Student: How can a small protein grip a helical surface where nonpolar side chains lie among hydroxyls and charges? Covering the first is favorable, but the others need new partners when they lose their water. The target is a DUF1320 domain-containing protein from Paenibacillaceae, and the design is a 79-residue minibinder.

Target: MYCTIDDLLGQIDKSKLIELTNDRENPAVDENGQEIIHEGNANSAIDAATAVVNTYIAMRYPVPLSPVPKIVNKLTADIAIYNLFTRHYNDEDNVFTRRYRDAIKLLEKIAADEVKLSANESAIRAYARPKVYGEDFRRMYD

Starting binder: SRRPKAMNYLDKDGKLDISKLKEEFGDPFEEAVEAISKNGGSIKDPYFLVKDSTEAMRVYLKFKRGLSDEEIDDILYED

Here is the predicted structure of the unmutated complex.
């Protein structure tokens, strides 16, 4: 999708990601019984975050994005971490919630065409024909 | 944070009642659920499906229907 588990580790400490991806039942453990990142839950959160990003991006760009802009990689990581955080905590006064809110604000500006993703993106839009995009996109956003 | 109204349509087994969602929210919500399921790859957690579908519906209401955030929140979220 738009980021990997390694990309999450660029935004959050490994020990915290281990905590947020594991539930009390059936934690992911290594051969020594030490908790590790639950990759299934992390990837589920990344898939969910990618879907959210696409609902905004699709207002202006063909989805899925390829290549993935660095800013979209970061937004996706921040949203995925927030999704994992809210499974465990109700606290709204924290860095993960602030990053999430900032990510959504930027996605809204992209959807409103107030922010452009990249210089290469402008060339892609000038060249692309709308007909190929519209069929699947119309079903989601009509 | 406010609870999405669509959570009320998860049964005890974690299945969404699509017929009731369509009846309450219309065709656009049903289409959002289908698109999120398709685009989410391996999304298995019904909690994420409800959250993402509600967010897709927010985008639809804001940018296709021109509703305010307050109006959208009243439509999609409890209390």
């Amino acid at each position: 999708m738009y980021c990997t588990i390694d990309d999450l580790l660029g935004q959050i400490d490994k020990s915290k990601l281990i905590e947020l991806t594991n539930d009390r039942e059936n934690p992911a453990v290594d051969e020594n019984g030490q908790e590790i990142i639950h990759e299934g839950n992390a990837n589920s959160a990344i898939d969910a975050a990618t879907a959210v990003v696409n609902t905004y991006i699709a207002m202006r760009y063909p989805v899925p994005l390829s290549p993935v802009p660095k800013i979209v990689n970061k937004l996706t990581a921040d949203i995925a971490i927030y999704n994992l955080f809210t499974r465990h905590y109700n606290d709204e006064d924290n860095v993960f919630t602030r990053r999430y809110r900032d990510a959504i604000k930027l996605l809204e500006k992209i959807a409103a065409d107030e922010v452009k993703l990249s210089a290469n993106e402008s060339a892609i839009r000038a060249y692309a024909r709308p007909k190929v995009y519209g069929e699947d996109f119309r079903r989601m956003y009509d | 944070s406010r609870r999405p109204k669509a959570m009320n349509y998860l049964d005890k087994d974690g299945k969404l009642d699509i017929s009731k969602l369509k009846e309450e929210f219309g065709d656009p919500f049903e289409e959002a659920v289908e698109a999120i399921s398709k685009n989410g790859g391996s999304i298995k957690d019904p909690y994420f499906l409800v959250k993402d579908s509600t967010e897709a519906m927010r985008v639809y209401l804001k940018f296709k229907r021109g509703l305010s955030d307050e109006e959208i929140d009243d439509i999609l979220y409890e209390d």

Tutor: Every structure and binding outcome here is computed by a structure prediction model, not measured. Each round mutates the binder and is compared with the parent sequence, the best design up to that point.

Student: Take lysine 62 to proline, in the binder's third helix. The lysine forms a salt bridge with target Glu108.

Tutor: Predicted affinity decreases sharply, and no reliable binding arrangement emerges. Proline removes the charge and probably distorts the helix too.

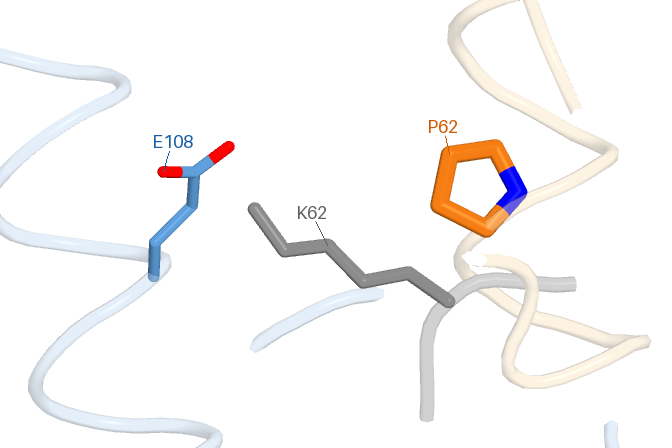
Lysine 62 to proline, overlaid on the parent's pose near target Glu108, with the old side chain gray, the new one orange and target residues blue. These views use one predicted model apiece and draw its polar contacts as dashes; a bond that most other predictions lack is treated as absent in the text.

Student: What about lysine 64 to glutamate? That lysine, in the same helix, only grazes target Met59.

Tutor: This is expected to hurt badly, leaving the binder's placement uncertain. Charge reversal may matter, but so faint a contact explains little.

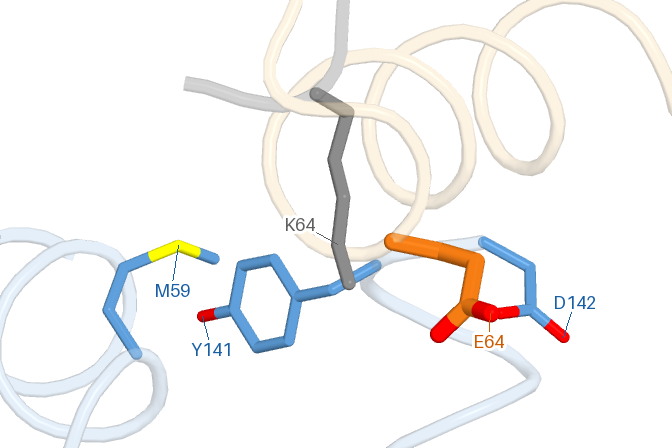
Lysine 64 to glutamate, overlaid on the parent's pose near target Met59, Tyr141 and Asp142.

Student: Binder Val59, also in that helix, rests against target Thr55, Tyr56 and Met59. What does valine 59 to leucine do?

Tutor: Predicted affinity is much lower, with no convincing complex. Both residues are nonpolar, so leucine's longer reach may simply not fit.

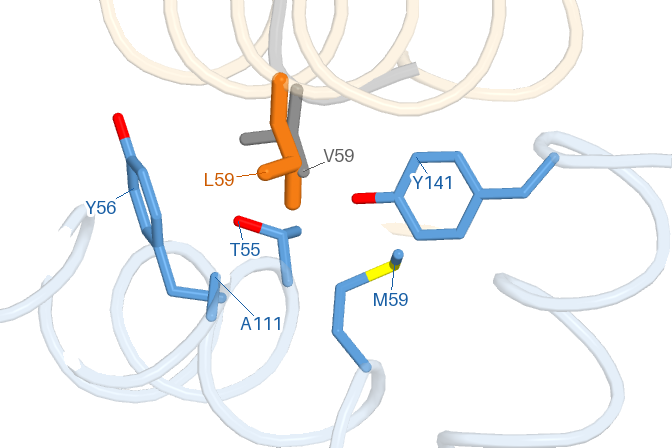
Valine 59 to leucine, with target Thr55, Tyr56 and Met59.

Student: And glutamate 55 to tyrosine? One turn earlier, this glutamate touches target Val52 and hydrogen-bonds to target Tyr56.

Tutor: There is a large decrease in predicted affinity, and the binder finds no dependable position. Tyrosine may be too long to preserve the hydrogen bond.

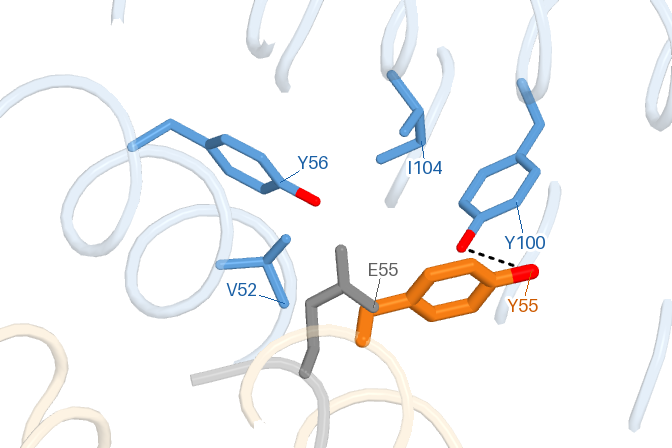
Glutamate 55 to tyrosine, with target Val52, Tyr56, Tyr100 and Ile104.

Student: How does lysine 64 to tyrosine fare, where the lysine brushes target Met59?

Tutor: Predicted affinity is far lower, and the docking is unresolved. The contacts offer no clear reason. The starting design remains the parent sequence.

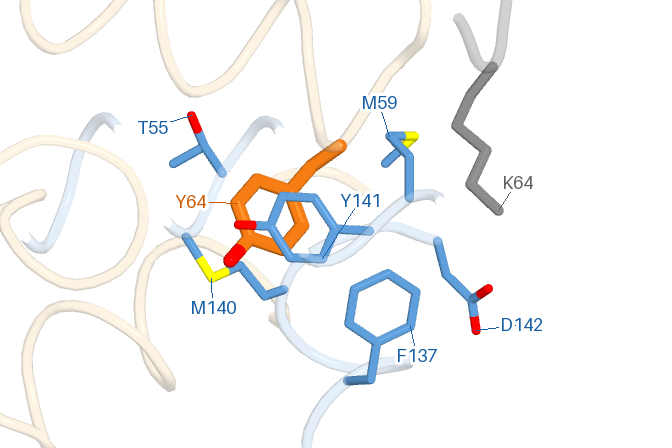
Lysine 64 to tyrosine, overlaid on the parent's pose near target Met59, Phe137 and Tyr141.

Student: Consider aspartate 52 to phenylalanine. The aspartate, in the third helix, lies against target Ala48 and Val52.

Tutor: Predicted affinity increases, and this becomes the parent sequence. The binder shifts, its new ring meets target Ala51 and Val52, and binder Phe63 reaches target Tyr56. That nonpolar patch probably offered a carboxylate nothing in return for shedding its water.

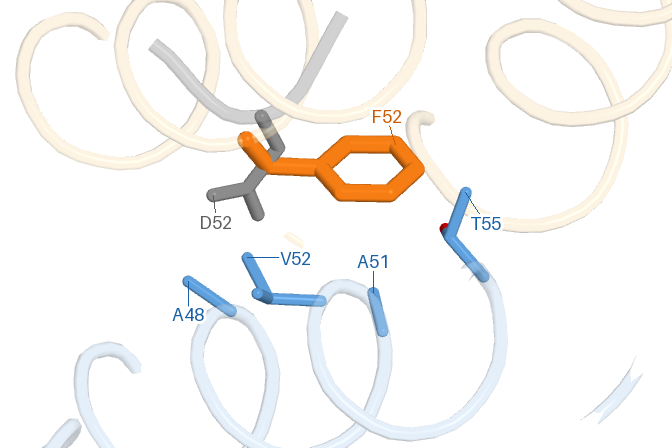
Aspartate 52 to phenylalanine, with target Ala48, Ala51 and Val52.

Student: What of lysine 44 to leucine, in a loop that just reaches target Ser44?

Tutor: Predicted affinity is about the same, so the lysine stays. The binder moves, and the leucine's backbone hydrogen-bonds to target Ser44, apparently without net benefit.

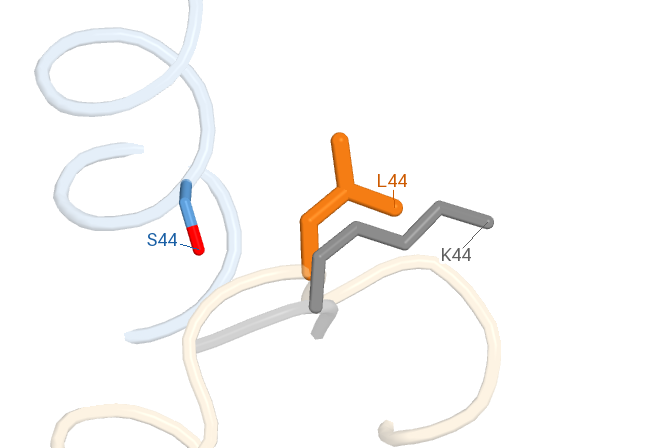
Lysine 44 to leucine, with target Ser44.

Student: Binder Phe52 covers target Ala51 and Val52. What happens with phenylalanine 52 to alanine?

Tutor: Predicted affinity hardly changes, and phenylalanine is retained. The binder repositions, with alanine only skimming target Ala48 and Val52. This suggests the earlier gain owes more to removing aspartate than to adding a ring.

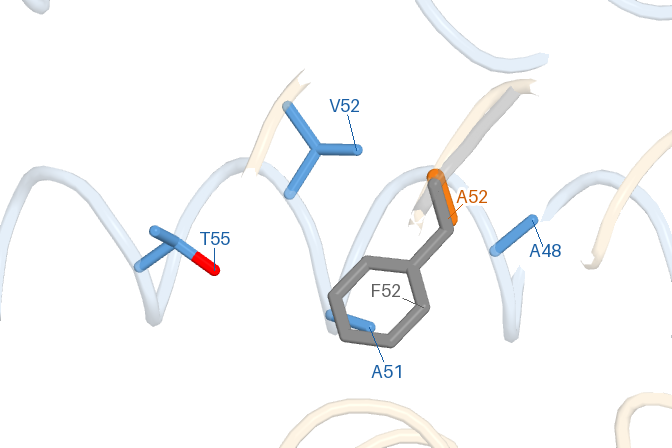
Phenylalanine 52 to alanine, with target Ala48, Ala51 and Val52.

Student: And glutamate 55 to histidine, replacing the residue that touches target Val52 and bonds to target Tyr56?

Tutor: It is expected to help, and joins the parent sequence. Histidine nestles against target Val52, Tyr56 and Ile104 and hydrogen-bonds to target Tyr56 and Tyr100. A compact polar ring seems to suit both the carbon surfaces and the hydroxyls. The accompanying shift costs binder Tyr47 its bond to the backbone of target Thr86, while binder Lys51 and Phe63 lose their packing with target Asn83 and Tyr56, respectively.

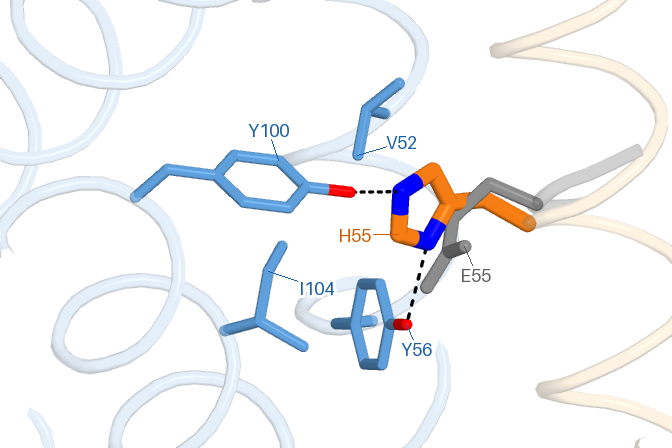
Glutamate 55 to histidine, with target Val52, Tyr56, Tyr100 and Ile104.

Student: What does phenylalanine 52 to glutamine do, where the ring sits on target Ala51 and Val52?

Tutor: Predicted affinity decreases steeply, with no trustworthy placement. Since alanine was tolerated, the likely problem is a strongly polar group on a nonpolar patch.

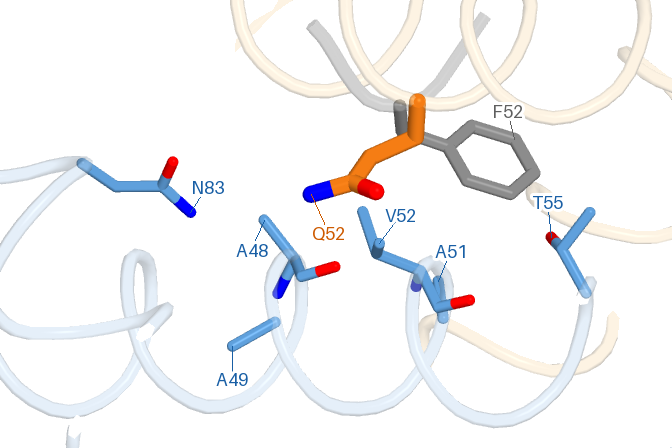
Phenylalanine 52 to glutamine, overlaid on the parent's pose near target Ala48, Ala51 and Val52.

Student: This round combines isoleucine 43 to valine, histidine 55 to tyrosine and phenylalanine 63 to histidine. The loop isoleucine touches target Ala48, the histidine bonds to target Tyr56 and Tyr100, and the third-helix phenylalanine lies on target Met59, Glu108, Ala111 and Ala112.

Tutor: Together they are expected to hurt greatly, and the complex is poorly defined. Tyrosine at binder position 55 is a suspect, given its earlier result, but the three effects cannot be separated.

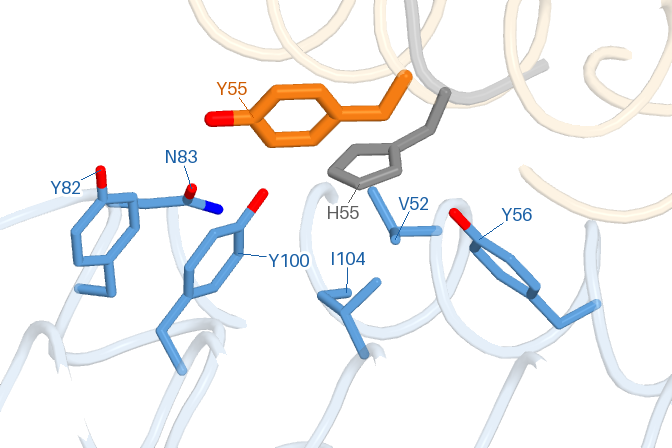
Histidine 55 to tyrosine, overlaid on the parent's pose near target Tyr56, Tyr100 and Ile104.

Student: How about lysine 62 to serine, at the salt bridge with target Glu108?

Tutor: Predicted affinity is much lower. Serine makes no lasting contact, and binder Val59 leaves target Met59. Binder Tyr47 gains hydrogen bonds to target Thr86, and binder Asp69 no longer sits near the like charge of target Glu108, but these apparently cannot offset the lost bridge and packing.

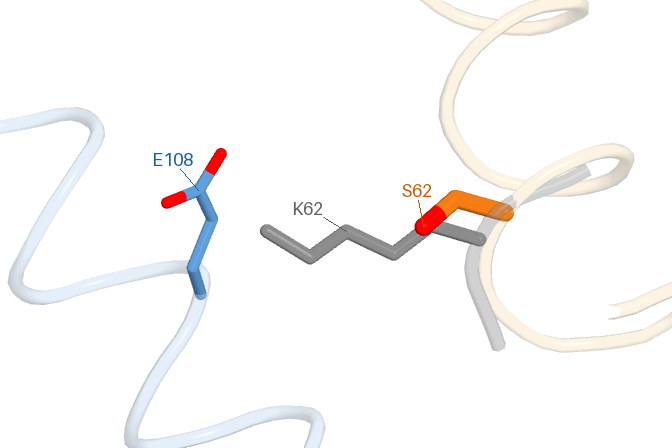
Lysine 62 to serine, with target Glu108.

Student: Now take glycine 41 to glutamate in the second helix, with lysine 51 to arginine and serine 53 to phenylalanine in the third. Only the lysine has a consistent contact, a hydrogen bond to target Thr86.

Tutor: Predicted affinity increases greatly, and all three enter the parent sequence. Arginine lies against target Tyr82 and Tyr100 and hydrogen-bonds to target Asn83 and Thr86, while the other two make no persistent contact. As the binder shifts, its Ala35 meets target Met140, its Lys62 and Phe63 leave target Glu108, and its Lys64 leaves target Met59. Arginine is the plausible contributor, though this round alone cannot show that.

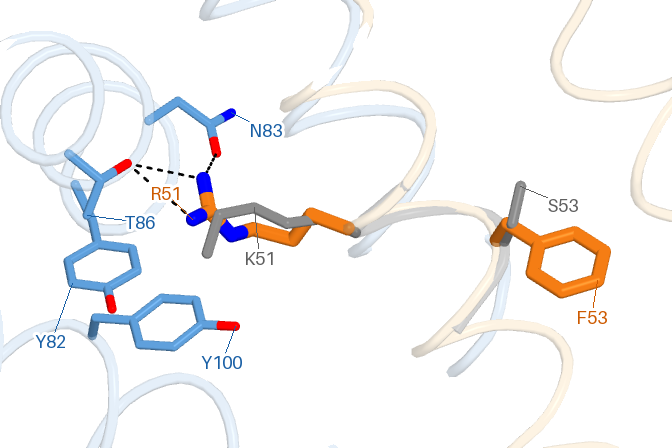
Lysine 51 to arginine and serine 53 to phenylalanine, with the old binder overlaid on the new pose near target Tyr82, Asn83, Thr86 and Tyr100.

Student: What about arginine 58 to lysine? This third-helix arginine lightly touches target Tyr56 and Glu108.

Tutor: Predicted affinity holds steady, so arginine remains. Lysine forms a salt bridge with target Glu108, but the pairing may only repay the cost of displacing water.

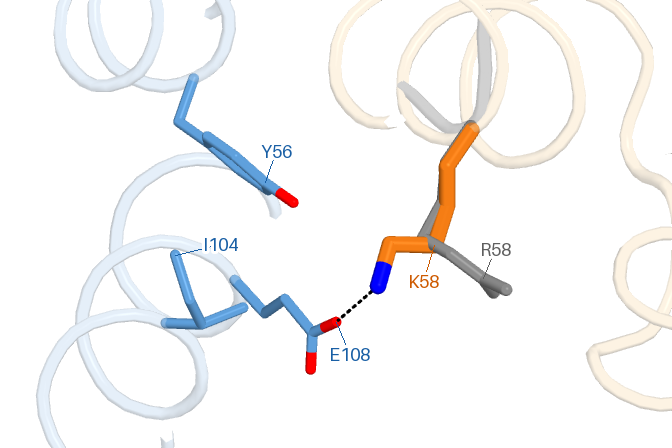
Arginine 58 to lysine, with target Tyr56, Ile104 and Glu108.

Student: And phenylalanine 48 to valine? Early in the third helix, this ring spans target Ser44, Ala45, Ala48, Asn83 and Arg87.

Tutor: Predicted affinity decreases. Valine keeps only the contact with target Asn83, and is probably too small to bridge the two stretches of target helix.

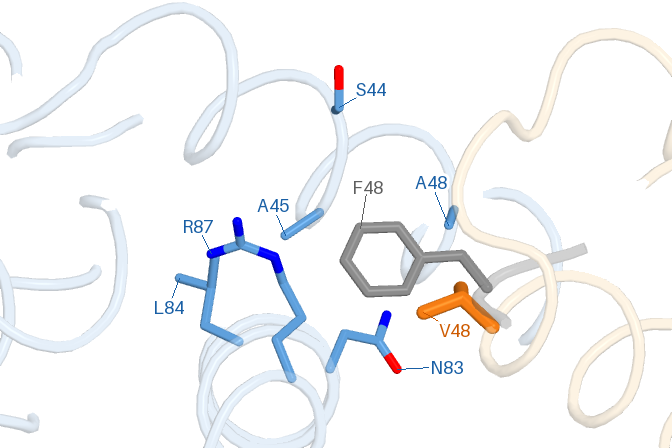
Phenylalanine 48 to valine, with target Ser44, Ala45, Ala48, Asn83 and Arg87.

Student: Binder Lys64 now grazes target Asp142. What does lysine 64 to glutamine do?

Tutor: It leaves predicted affinity essentially unchanged and is not kept. Glutamine meets target Phe137 while binder Ala35 loses target Met140, perhaps an even trade. In this parent, the positive charge seems dispensable.

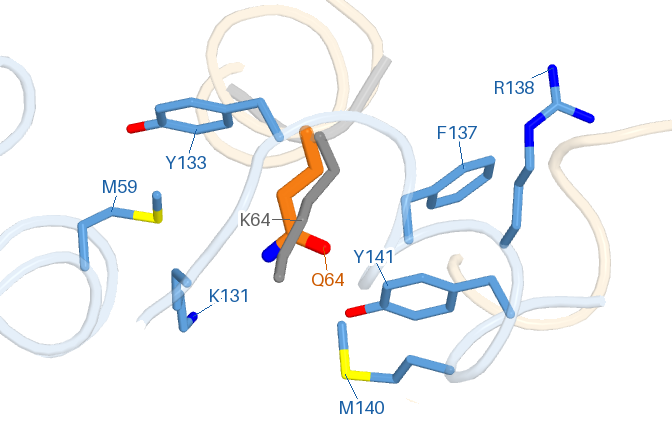
Lysine 64 to glutamine, with target Met59, Phe137 and Met140.

Student: How does phenylalanine 52 to tyrosine fare, over target Ala51 and Val52?

Tutor: Predicted affinity is similar, and the parent stands. Tyrosine contacts target Ala51 and Thr55, and binder Ala56 also reaches that threonine, so the packing seems merely rearranged.

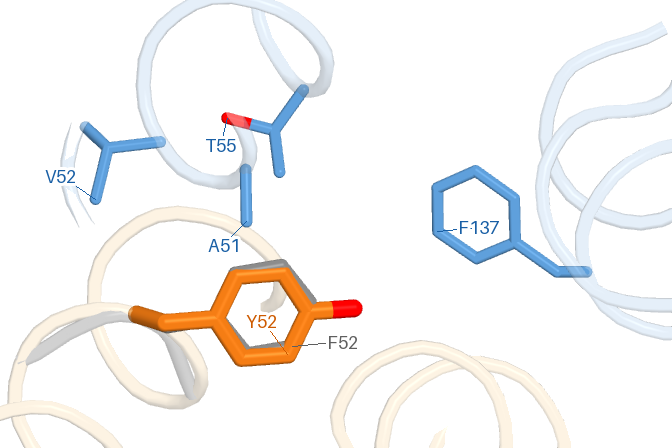
Phenylalanine 52 to tyrosine, with target Ala51, Val52 and Thr55.

Student: And phenylalanine 52 to tryptophan, on that same patch?

Tutor: It is expected neither to help nor to hurt, so phenylalanine stays. Tryptophan keeps both contacts and adds a hydrogen bond to target Thr55. A largely nonpolar side chain appears sufficient, whether small or large.

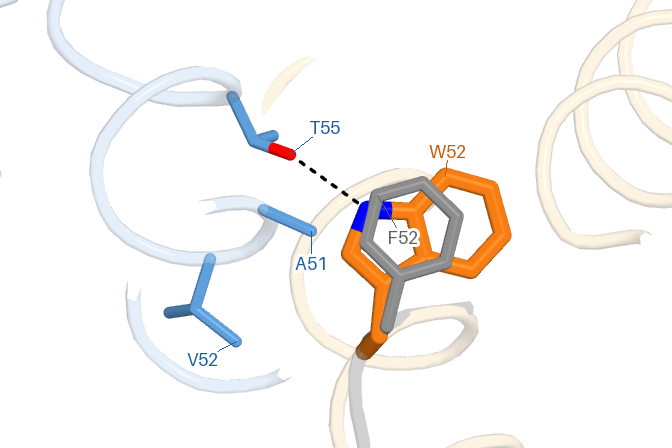
Phenylalanine 52 to tryptophan, with target Ala51, Val52 and Thr55.

Student: What about arginine 51 to lysine? The arginine rests on target Tyr82 and Tyr100 and bonds to target Asn83 and Thr86.

Tutor: Predicted affinity is far lower. Lysine only brushes target Tyr82, Asn83 and Thr86, and new contacts from binder Tyr47 to target Thr86 and binder Ala56 to target Thr55 do not compensate. This reversal isolates arginine as important to the triple mutation, probably because its flat guanidinium group can lie against rings while donating several hydrogen bonds.

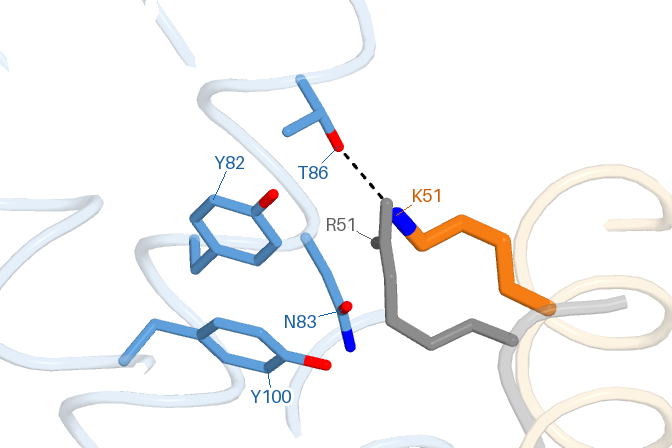
Arginine 51 to lysine, with target Tyr82, Asn83, Thr86 and Tyr100.

Student: Which design is best overall?

Tutor: It carries glycine 41 to glutamate, lysine 51 to arginine, aspartate 52 to phenylalanine, serine 53 to phenylalanine and glutamate 55 to histidine. Its predicted affinity is much higher than the starting design's, and its interface is modelled with confidence.

Final binder: SRRPKAMNYLDKDGKLDISKLKEEFGDPFEEAVEAISKNGESIKDPYFLVRFFTHAMRVYLKFKRGLSDEEIDDILYED

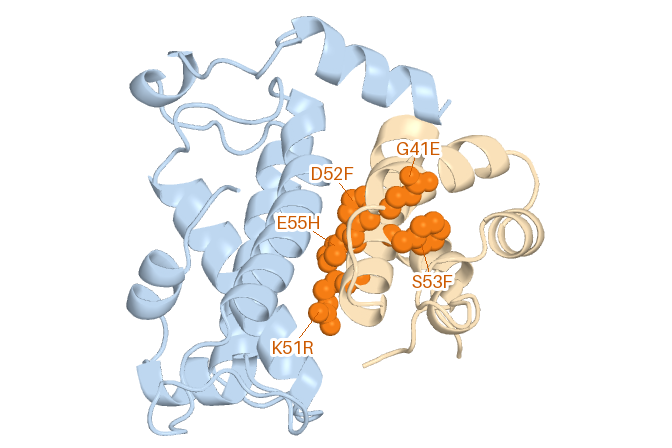
The final complex, with the target pale blue, the binder pale orange and side chains that differ from the start as orange spheres.

Student: So what does this target want from a binder?

Tutor: The predictions favor an interface carried by the binder's third helix. It presents a broad ring at 48, arginine at 51 for target Tyr82, Asn83, Thr86 and Tyr100, a largely nonpolar residue at 52, histidine at 55 for target Tyr56 and Tyr100, and compact valine at 59. Binder Phe63 covers target Met59, Ala111 and Ala112, binder Asp45 pairs with target Arg87, and binder Ala35 touches target Met140, although none of these is tested alone.

On the binder, the predictions disfavor valine at 48, lysine at 51, aspartate or glutamine at 52, tyrosine at 55 and leucine at 59. In earlier parents they also disfavor proline or serine at 62 and glutamate or tyrosine at 64. An extra hydrogen bond or salt bridge alone need not raise predicted affinity; around the target's tyrosines, the favored side chains pack and hydrogen-bond at once.